Side-chain substitutions in a minibinder against the UPF0102 protein AsFPU1_2836

The target is the UPF0102 protein AsFPU1_2836 from Cyanophyceae.

Target sequence: MTSIGQVGEQFVAQWLLSGGWQILQQRWRSPWGEIDLIAQHYNASMVAFVEVKTRKTCNWDGGGVLAITGQKKAKIRQTAAYFLGKYTQFAELPCRFDVALVHYKPCQNNELELDTLTIKIGKSIQWQGYQLTLLDYIEAAF

Starting minibinder sequence: SDVRADFEAVDLETVTDAEVAALQMALIEYNISLQQELLEDPGDAELREFVNSIFFIKADFLDDLQDAEKSKKEKRKAAKQFIKDIREAFEAHQ

Co-folded model of the target and the binder:
Amino acid sequence: MTSIGQVGEQFVAQWLLSGGWQILQQRWRSPWGEIDLIAQHYNASMVAFVEVKTRKTCNWDGGGVLAITGQKKAKIRQTAAYFLGKYTQFAELPCRFDVALVHYKPCQNNELELDTLTIKIGKSIQWQGYQLTLLDYIEAAF
Amino acid sequence: SDVRADFEAVDLETVTDAEVAALQMALIEYNISLQQELLEDPGDAELREFVNSIFFIKADFLDDLQDAEKSKKEKRKAAKQFIKDIREAFEAHQ
């Protein structure tokens, strides 16, 4: 069964695709950590390392959901460096560390239409048994 | 799962929005797996061409879905064309 974290990552992957990004890796691991999504913009000279935060509550006022510790940032940077060292075709490209904020709740009843495949910030859609919303996508968050 | 078989199994005259959405989601995971193969063999021109075809077919479909001037009927026609184009891409890759 697909976990809610995997559902949120697939949801963000679909949003990135609609923005011209190809997903190179999902849940890519190094000895120091893991990156949720690694993407390259089509025809672009940029690689994005994306952290996906998927939560049931919409309350972000305390900063806890958006707060990424200095230790976690360091692990993500180390893992990104490991990726770039392994796949040297990307080594000279600019890179960016992004954060996607996803809210979910269980889906009760729904009507699925083709326009629900269009992901827009703030728009709730049905996705794999959940209602999901991309609350924000923070480019170059750290 | 076999994404090619999933695309071939649907009936274009009766395909539902839910079936299209499921195919789109399966194609995302499949495309990620193809990108992983390309990372290990970046000189595979045939695989790269296939991956690009899949990407542009998806991008064209999503553009149609986002077009506010297209009717629901036109978006449904785009969904059928998306399925046809993916089927052709699989055939050409063999």

All structures and effects described here come from calculation, not from experiment.

Round 1. Binder Glu29, which hydrogen-bonds from helix 2 to target Gln10, is changed to Gln. The substitution is predicted to be harmless, and the starting design remains the parent sequence, which is replaced only when a variant improves on it. Gln29 bonds to target Gln26 instead, apparently an even exchange of polar partners.

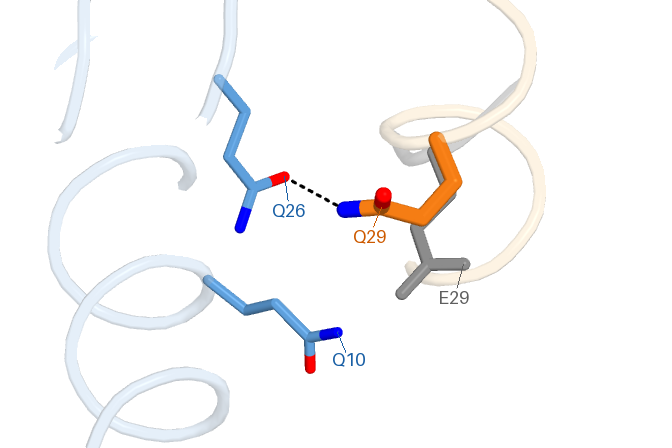
Glu29 to Gln near target Gln10 and Gln26, with the old side chain gray, the new one orange and target residues blue. Each close-up shows one of several predicted models, with close polar atoms joined by dashes; the discussion ignores those that don't recur across predictions.

Round 2. Phe55 to Lys replaces a ring on binder helix 3 that lies against target Leu17, Gly20, Gln22 and Tyr42. Predicted affinity falls sharply. The binder can no longer be placed reliably, probably because a flexible, charged chain cannot cover this patch as a broad aromatic face does.

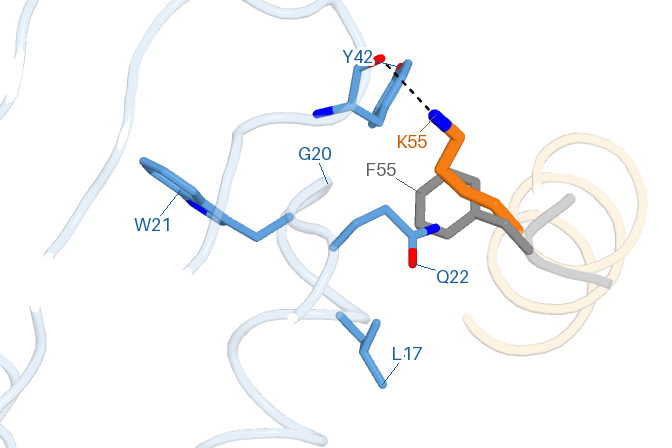
Phe55 to Lys, with target Leu17, Gly20, Trp21, Gln22 and Tyr42.

Round 3. Gln66 to Arg alters a helix 3 residue resting on target Thr118. The calculation is indifferent. Arg66 keeps that contact and hydrogen-bonds to the backbone of target Ser18, while binder Ala79 leaves target Leu114, so gains and losses may cancel.

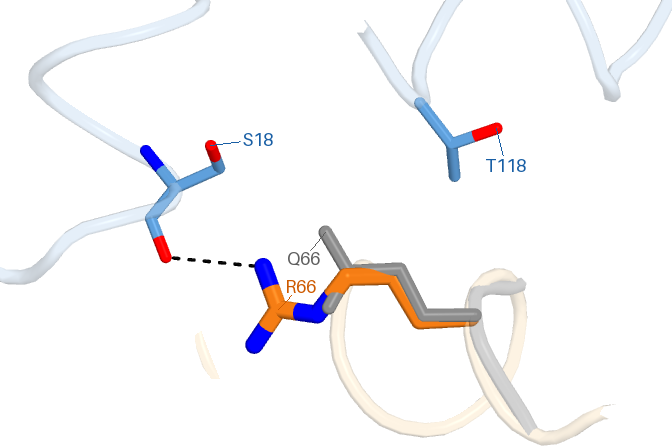
Gln66 to Arg beside target Ser18 and Thr118.

Round 4. On helix 2, binder Gln35 hydrogen-bonds to target Gln22 and touches Ile23 and Leu24 of the same strand. Gln35 to Lys is strongly disfavored by the calculation. No dependable bound structure emerges, and a positive charge may be hard to accommodate beside these nonpolar residues.

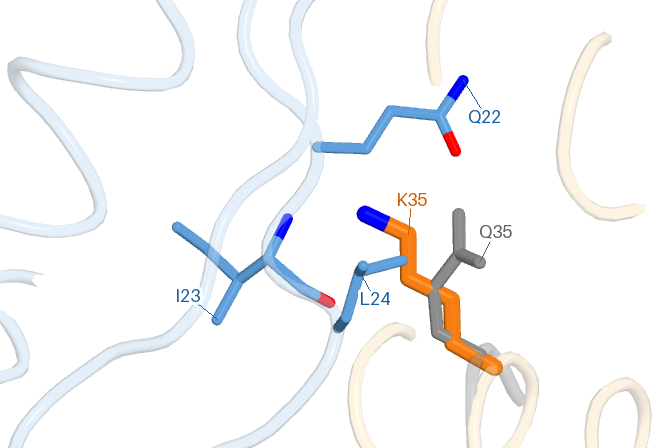
Gln35 to Lys, overlaid on the parent's pose, with target Gln22, Ile23 and Leu24.

Round 5. Ala18 to Glu, Ala21 to Val and Phe55 to Tyr are made together. The alanines respectively graze target Leu112 and contact target Leu117, while Phe55 covers the patch around target Tyr42. Predicted affinity is essentially unchanged. Val21 adds target Trp127, Tyr55 keeps most of the ring's contacts, and Glu18 stays peripheral, but binder Lys72 loses its salt bridge to target Glu113. Opposing effects could be hidden in the total.

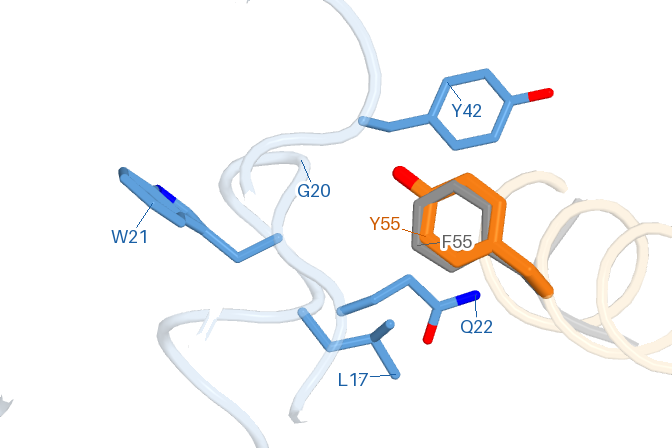
Phe55 to Tyr among target Leu17, Gly20, Trp21, Gln22 and Tyr42.

Round 6. Phe56 to Ser removes a helix 3 ring that leans on target Tyr42. This is predicted to be harmless. Ser56 finds no lasting partner, which suggests that this ring contributes much less than the adjacent Phe55.

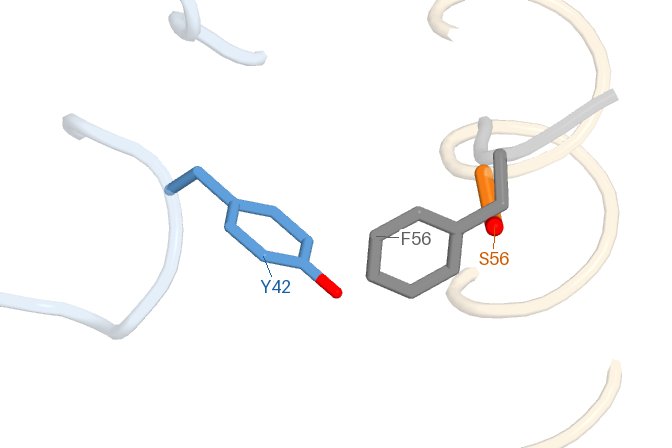
Phe56 to Ser beside target Tyr42.

Round 7. Leu65 to Tyr enlarges a helix 3 side chain seated against target Leu114 and Leu117. The calculation disfavors it. The variant's position on the target is uncertain, but a rigid, hydroxyl-bearing ring plausibly fits these leucines less well than another leucine does.

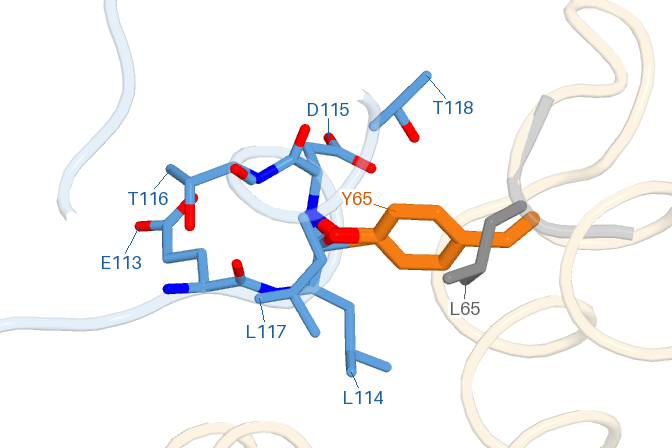
Leu65 to Tyr, with the target segment from Glu113 to Thr118.

Round 8. Phe56 to Leu puts an aliphatic group in place of the ring touching target Tyr42. Predicted affinity holds level. Leu56 preserves the contact, although a few others around target Glu113 and Leu114 lapse. With Ser also tolerated, position 56 appears undemanding.

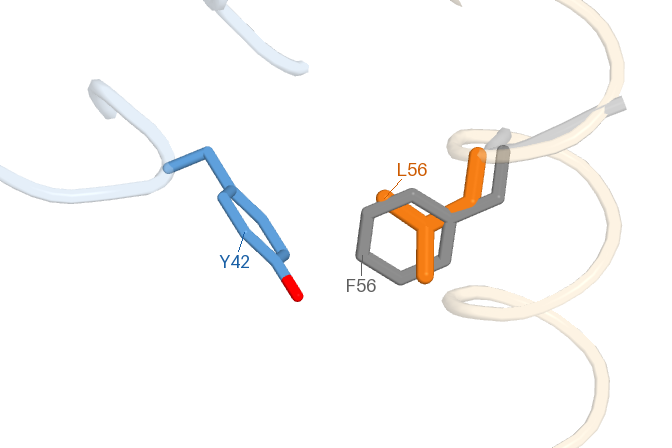
Phe56 to Leu beside target Tyr42.

Round 9. This round combines Glu40 to Ile, Phe61 to Trp and Lys75 to Gln. Glu40 hydrogen-bonds to target Tyr87, Phe61 brushes target Leu114 and Leu117, and Lys75 just reaches the same Leu114. The set is predicted to be harmful. Trp61 settles against both leucines, but Ile40 has no stable partner and binder Asp17 loses its bond to the backbone of target Leu114. The missing hydrogen bonds may outweigh the added packing, though no substitution can be singled out.

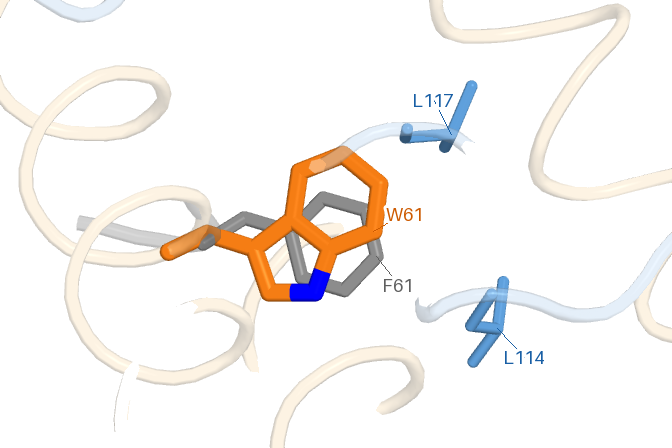
Phe61 to Trp, with target Leu114 and Leu117.

Round 10. Helix 3 receives Asn52 to Leu, Phe61 to Asp and Leu62 to Ala. Asn52 lightly touches target Gln22, Phe61 skims target Leu114 and Leu117, and Leu62 sits against target Leu17 and Ser18. Predicted affinity falls steeply, and no reliable complex is obtained. Lost nonpolar bulk at 62 and a carboxylate near leucines at 61 are both plausible causes.

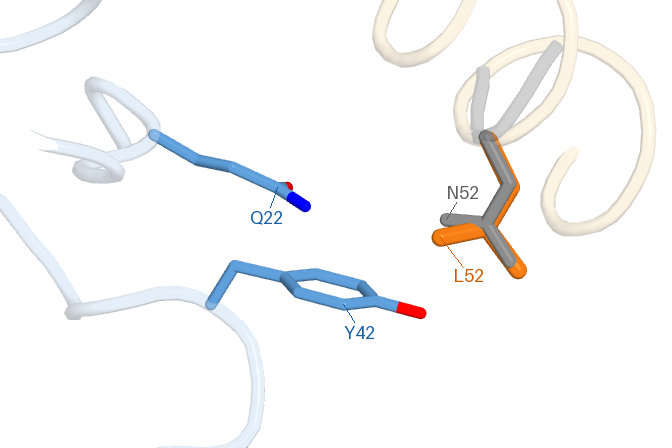
Asn52 to Leu, overlaid on the parent's pose, with target Gln22 and Tyr42.

Round 11. Ala21 to Val is made alone, where helix 2 meets target Leu117. Predicted affinity rises, and the variant becomes the parent sequence. Val21 reaches target Leu112, Thr116 and Leu117, and binder Gln24 and Phe61 also close against that last leucine. The branched side chain probably fills space that alanine leaves open, so its companions in round 5 may have masked a benefit.

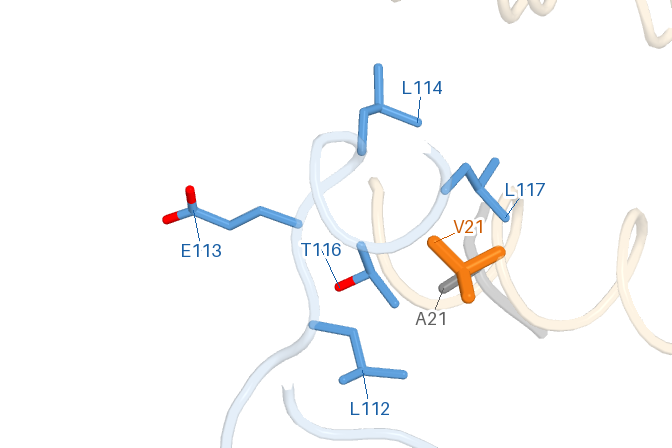
Ala21 to Val among target Leu112, Glu113, Leu114, Thr116 and Leu117.

Round 12. Helix 2 takes Ala18 to Trp, Gln35 to Leu and Glu40 to Ile. Ala18 scarcely meets target Leu112, whereas Gln35 and Glu40 hydrogen-bond to target Gln22 and Tyr87, respectively. The combination is strongly disfavored by the calculation. Trp18 now rests on target Leu112, but both hydrogen bonds vanish and binder Leu39 loses target Phe83. Ile40 is shared with round 9, which makes it a suspect without isolating its effect.

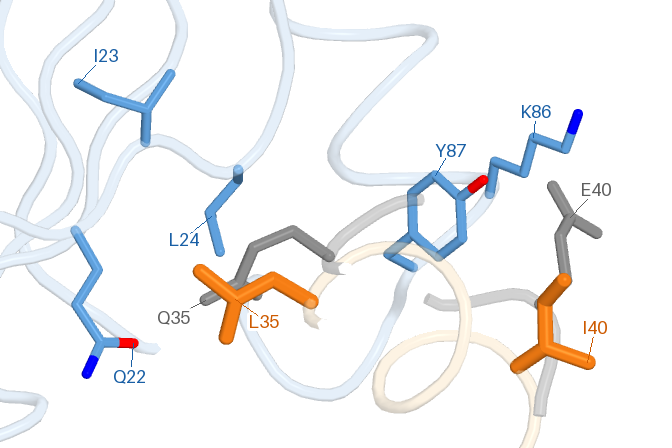
Gln35 to Leu and Glu40 to Ile, with target Gln22, Ile23, Leu24, Lys86 and Tyr87.

Round 13. Ile32 to His changes a helix 2 residue lying across the target strand at Ile23, Gln25 and Gln26. It is predicted to be very harmful. His32 gains a hydrogen bond to target Gln26 but loses the neighboring Gln25, and binder Ile28 parts from target Leu17. The polar ring seems a poor replacement for branched aliphatic packing.

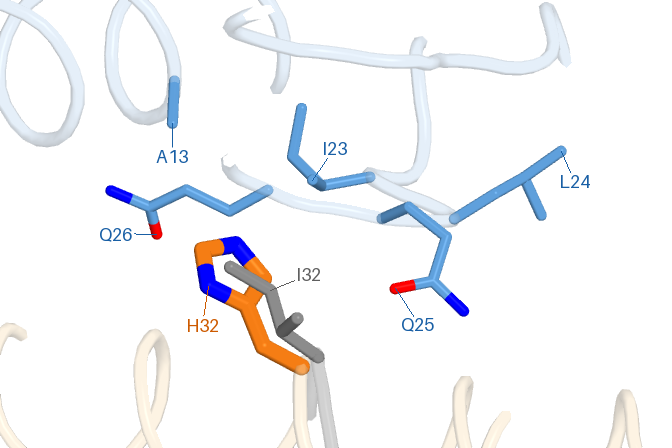
Ile32 to His, with target Ala13 and Ile23 through Gln26.

Round 14. Leu65 to Phe introduces a ring where the binder meets target Leu114 and Leu117. Predicted affinity falls. Phe65 forms a backbone hydrogen bond with target Thr118 but gives up Leu117, and binder Val21 separates from target Thr116 and Leu117. Since Tyr is also disfavored, ring shape is a likelier problem than the hydroxyl.

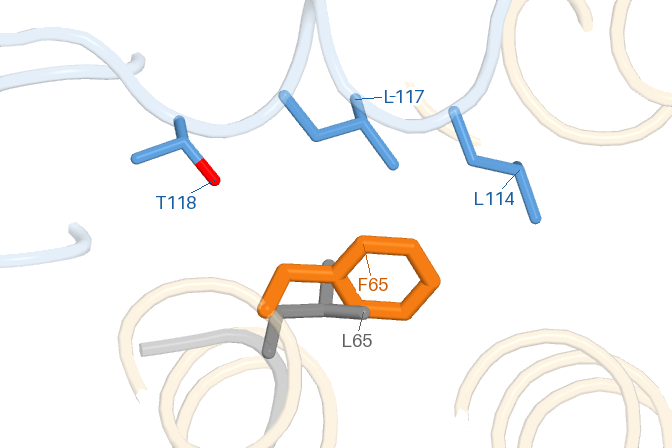
Leu65 to Phe beside target Leu114, Leu117 and Thr118.

Round 15. Lys58 to Met replaces a helix 3 residue that only grazes target Leu17 in the current parent sequence. The calculation favors the substitution, and it is carried forward. Met58 lies against that leucine, and binder Asn52 gains a hydrogen bond to target Gln22. An uncharged chain of similar length presumably suits the nonpolar surface better.

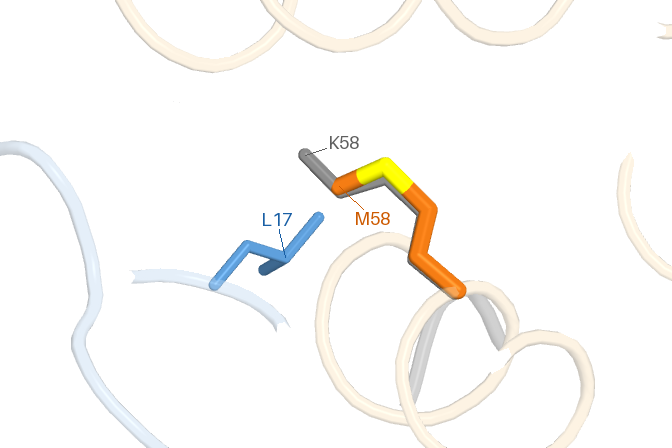
Lys58 to Met beside target Leu17.

Round 16. Gln35 to Tyr exchanges the amide that bonds to target Gln22 and touches target Leu24. There is no appreciable shift in predicted affinity. Tyr35 lies against both residues, perhaps compensating for the hydrogen bonds to Gln22 that binder positions 35 and 52 both lose.

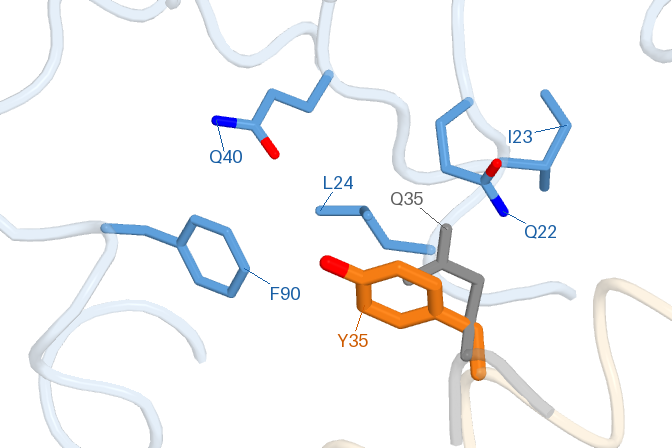
Gln35 to Tyr among target Gln22, Ile23, Leu24, Gln40 and Phe90.

Round 17. Asp17 to Glu, Ile28 to Lys and Phe55 to Lys are combined. Asp17 bonds to the backbone of target Leu114, Ile28 contacts target Gln14 and Leu17, and Phe55 spans target Leu17, Gly20, Trp21, Gln22 and Tyr42. The calculation heavily disfavors the variant and gives it no trustworthy placement. Lys55 could suffice to explain this, given round 2, so the other substitutions cannot be judged.

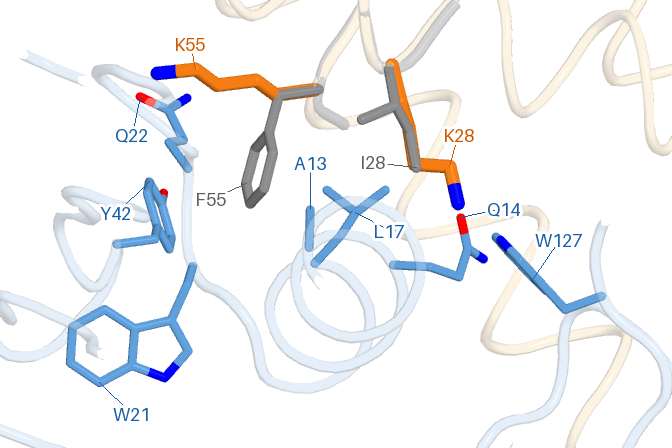
Phe55 to Lys and Ile28 to Lys, overlaid on the parent's pose, with target Gln14, Leu17, Trp21, Gln22 and Tyr42.

Round 18. Gln35 to Asn accompanies Ala59 to Met and Gln66 to Asn. Gln35 engages target Gln22 and Leu24, Ala59 on helix 3 has no consistent partner, and Gln66 touches target Thr118. The trio is predicted to be helpful and enters the parent sequence. Both asparagines preserve the earlier contacts, while Met59 reaches target Gly20 and Tyr42. This added packing beside binder Phe55 is a plausible source of the gain, but it is not tested alone.

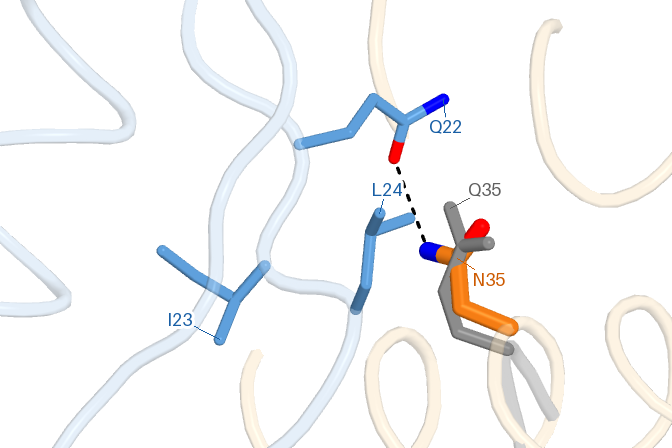
Gln35 to Asn beside target Gln22, Ile23 and Leu24.

Round 19. The substitutions are Asn35 to Met, Leu39 to Trp and Phe55 to Gln. Asn35 bonds to target Gln22, Leu39 nestles among target Gln25, Phe83, Tyr87 and Phe90, and Phe55 covers the patch between target Leu17 and Tyr42. A large fall in predicted affinity follows. Met35 lacks the hydrogen bond, Trp39 loses target Gln25 and Phe83, and Gln55 retains only target Gln22. Binder Glu40 also detaches from target Tyr87, so the harm probably has several sources.

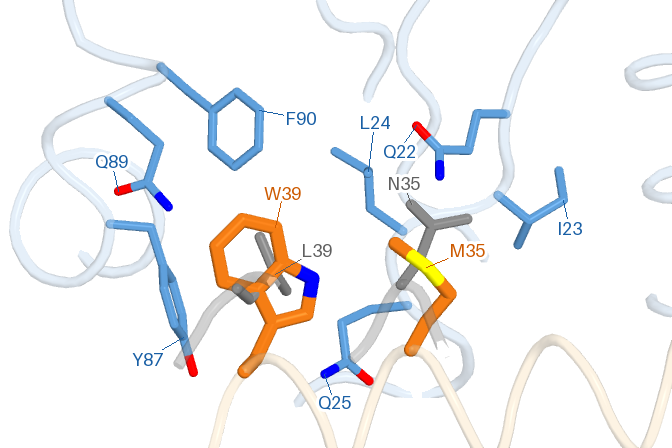
Leu39 to Trp and Asn35 to Met, with target Gln22 through Gln25, Tyr87, Gln89 and Phe90.

The best design of the series comes from round 18 and carries Ala21 to Val, Gln35 to Asn, Lys58 to Met, Ala59 to Met and Gln66 to Asn. The calculation strongly favors it over the starting design and models its interface with confidence.

Final sequence: SDVRADFEAVDLETVTDAEVVALQMALIEYNISLNQELLEDPGDAELREFVNSIFFIMMDFLDDLNDAEKSKKEKRKAAKQFIKDIREAFEAHQ

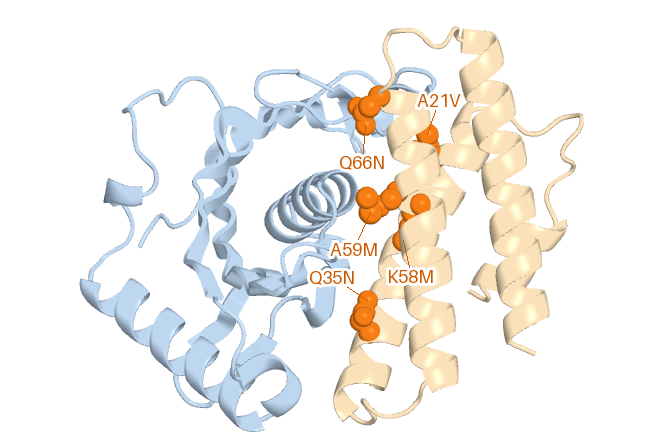
The final complex, with the target pale blue, the binder pale orange and side chains that differ from the start as orange spheres.

Against this target, the predictions favor two binder helices bearing closely fitted nonpolar side chains. The patch around target Leu17, Gly20 and Tyr42 is best served by an aromatic ring at binder position 55, supported by Met58 and possibly Met59 and Leu62. The target's Leu114 and Leu117 region prefers aliphatic partners, Val at 21 and Leu at 65. Binder Ile32 covers the target strand, and binder Leu39 meets the aromatic cluster of target Phe83, Tyr87 and Phe90.

The favored designs also keep hydrogen bonds from binder Asp17 to the backbone of target Leu114, from Glu40 to target Tyr87, and from an amide at 35 to target Gln22, although Tyr is tolerated at 35. Binder positions 29, 56 and 66 accept the alternatives tried. The predictions argue against Lys at 35 or 55, His at 32 and aromatic rings at 65. Ile40, Trp39, Gln55, Asp61 and Ala62 in the binder warrant caution too, though they appear only in combinations.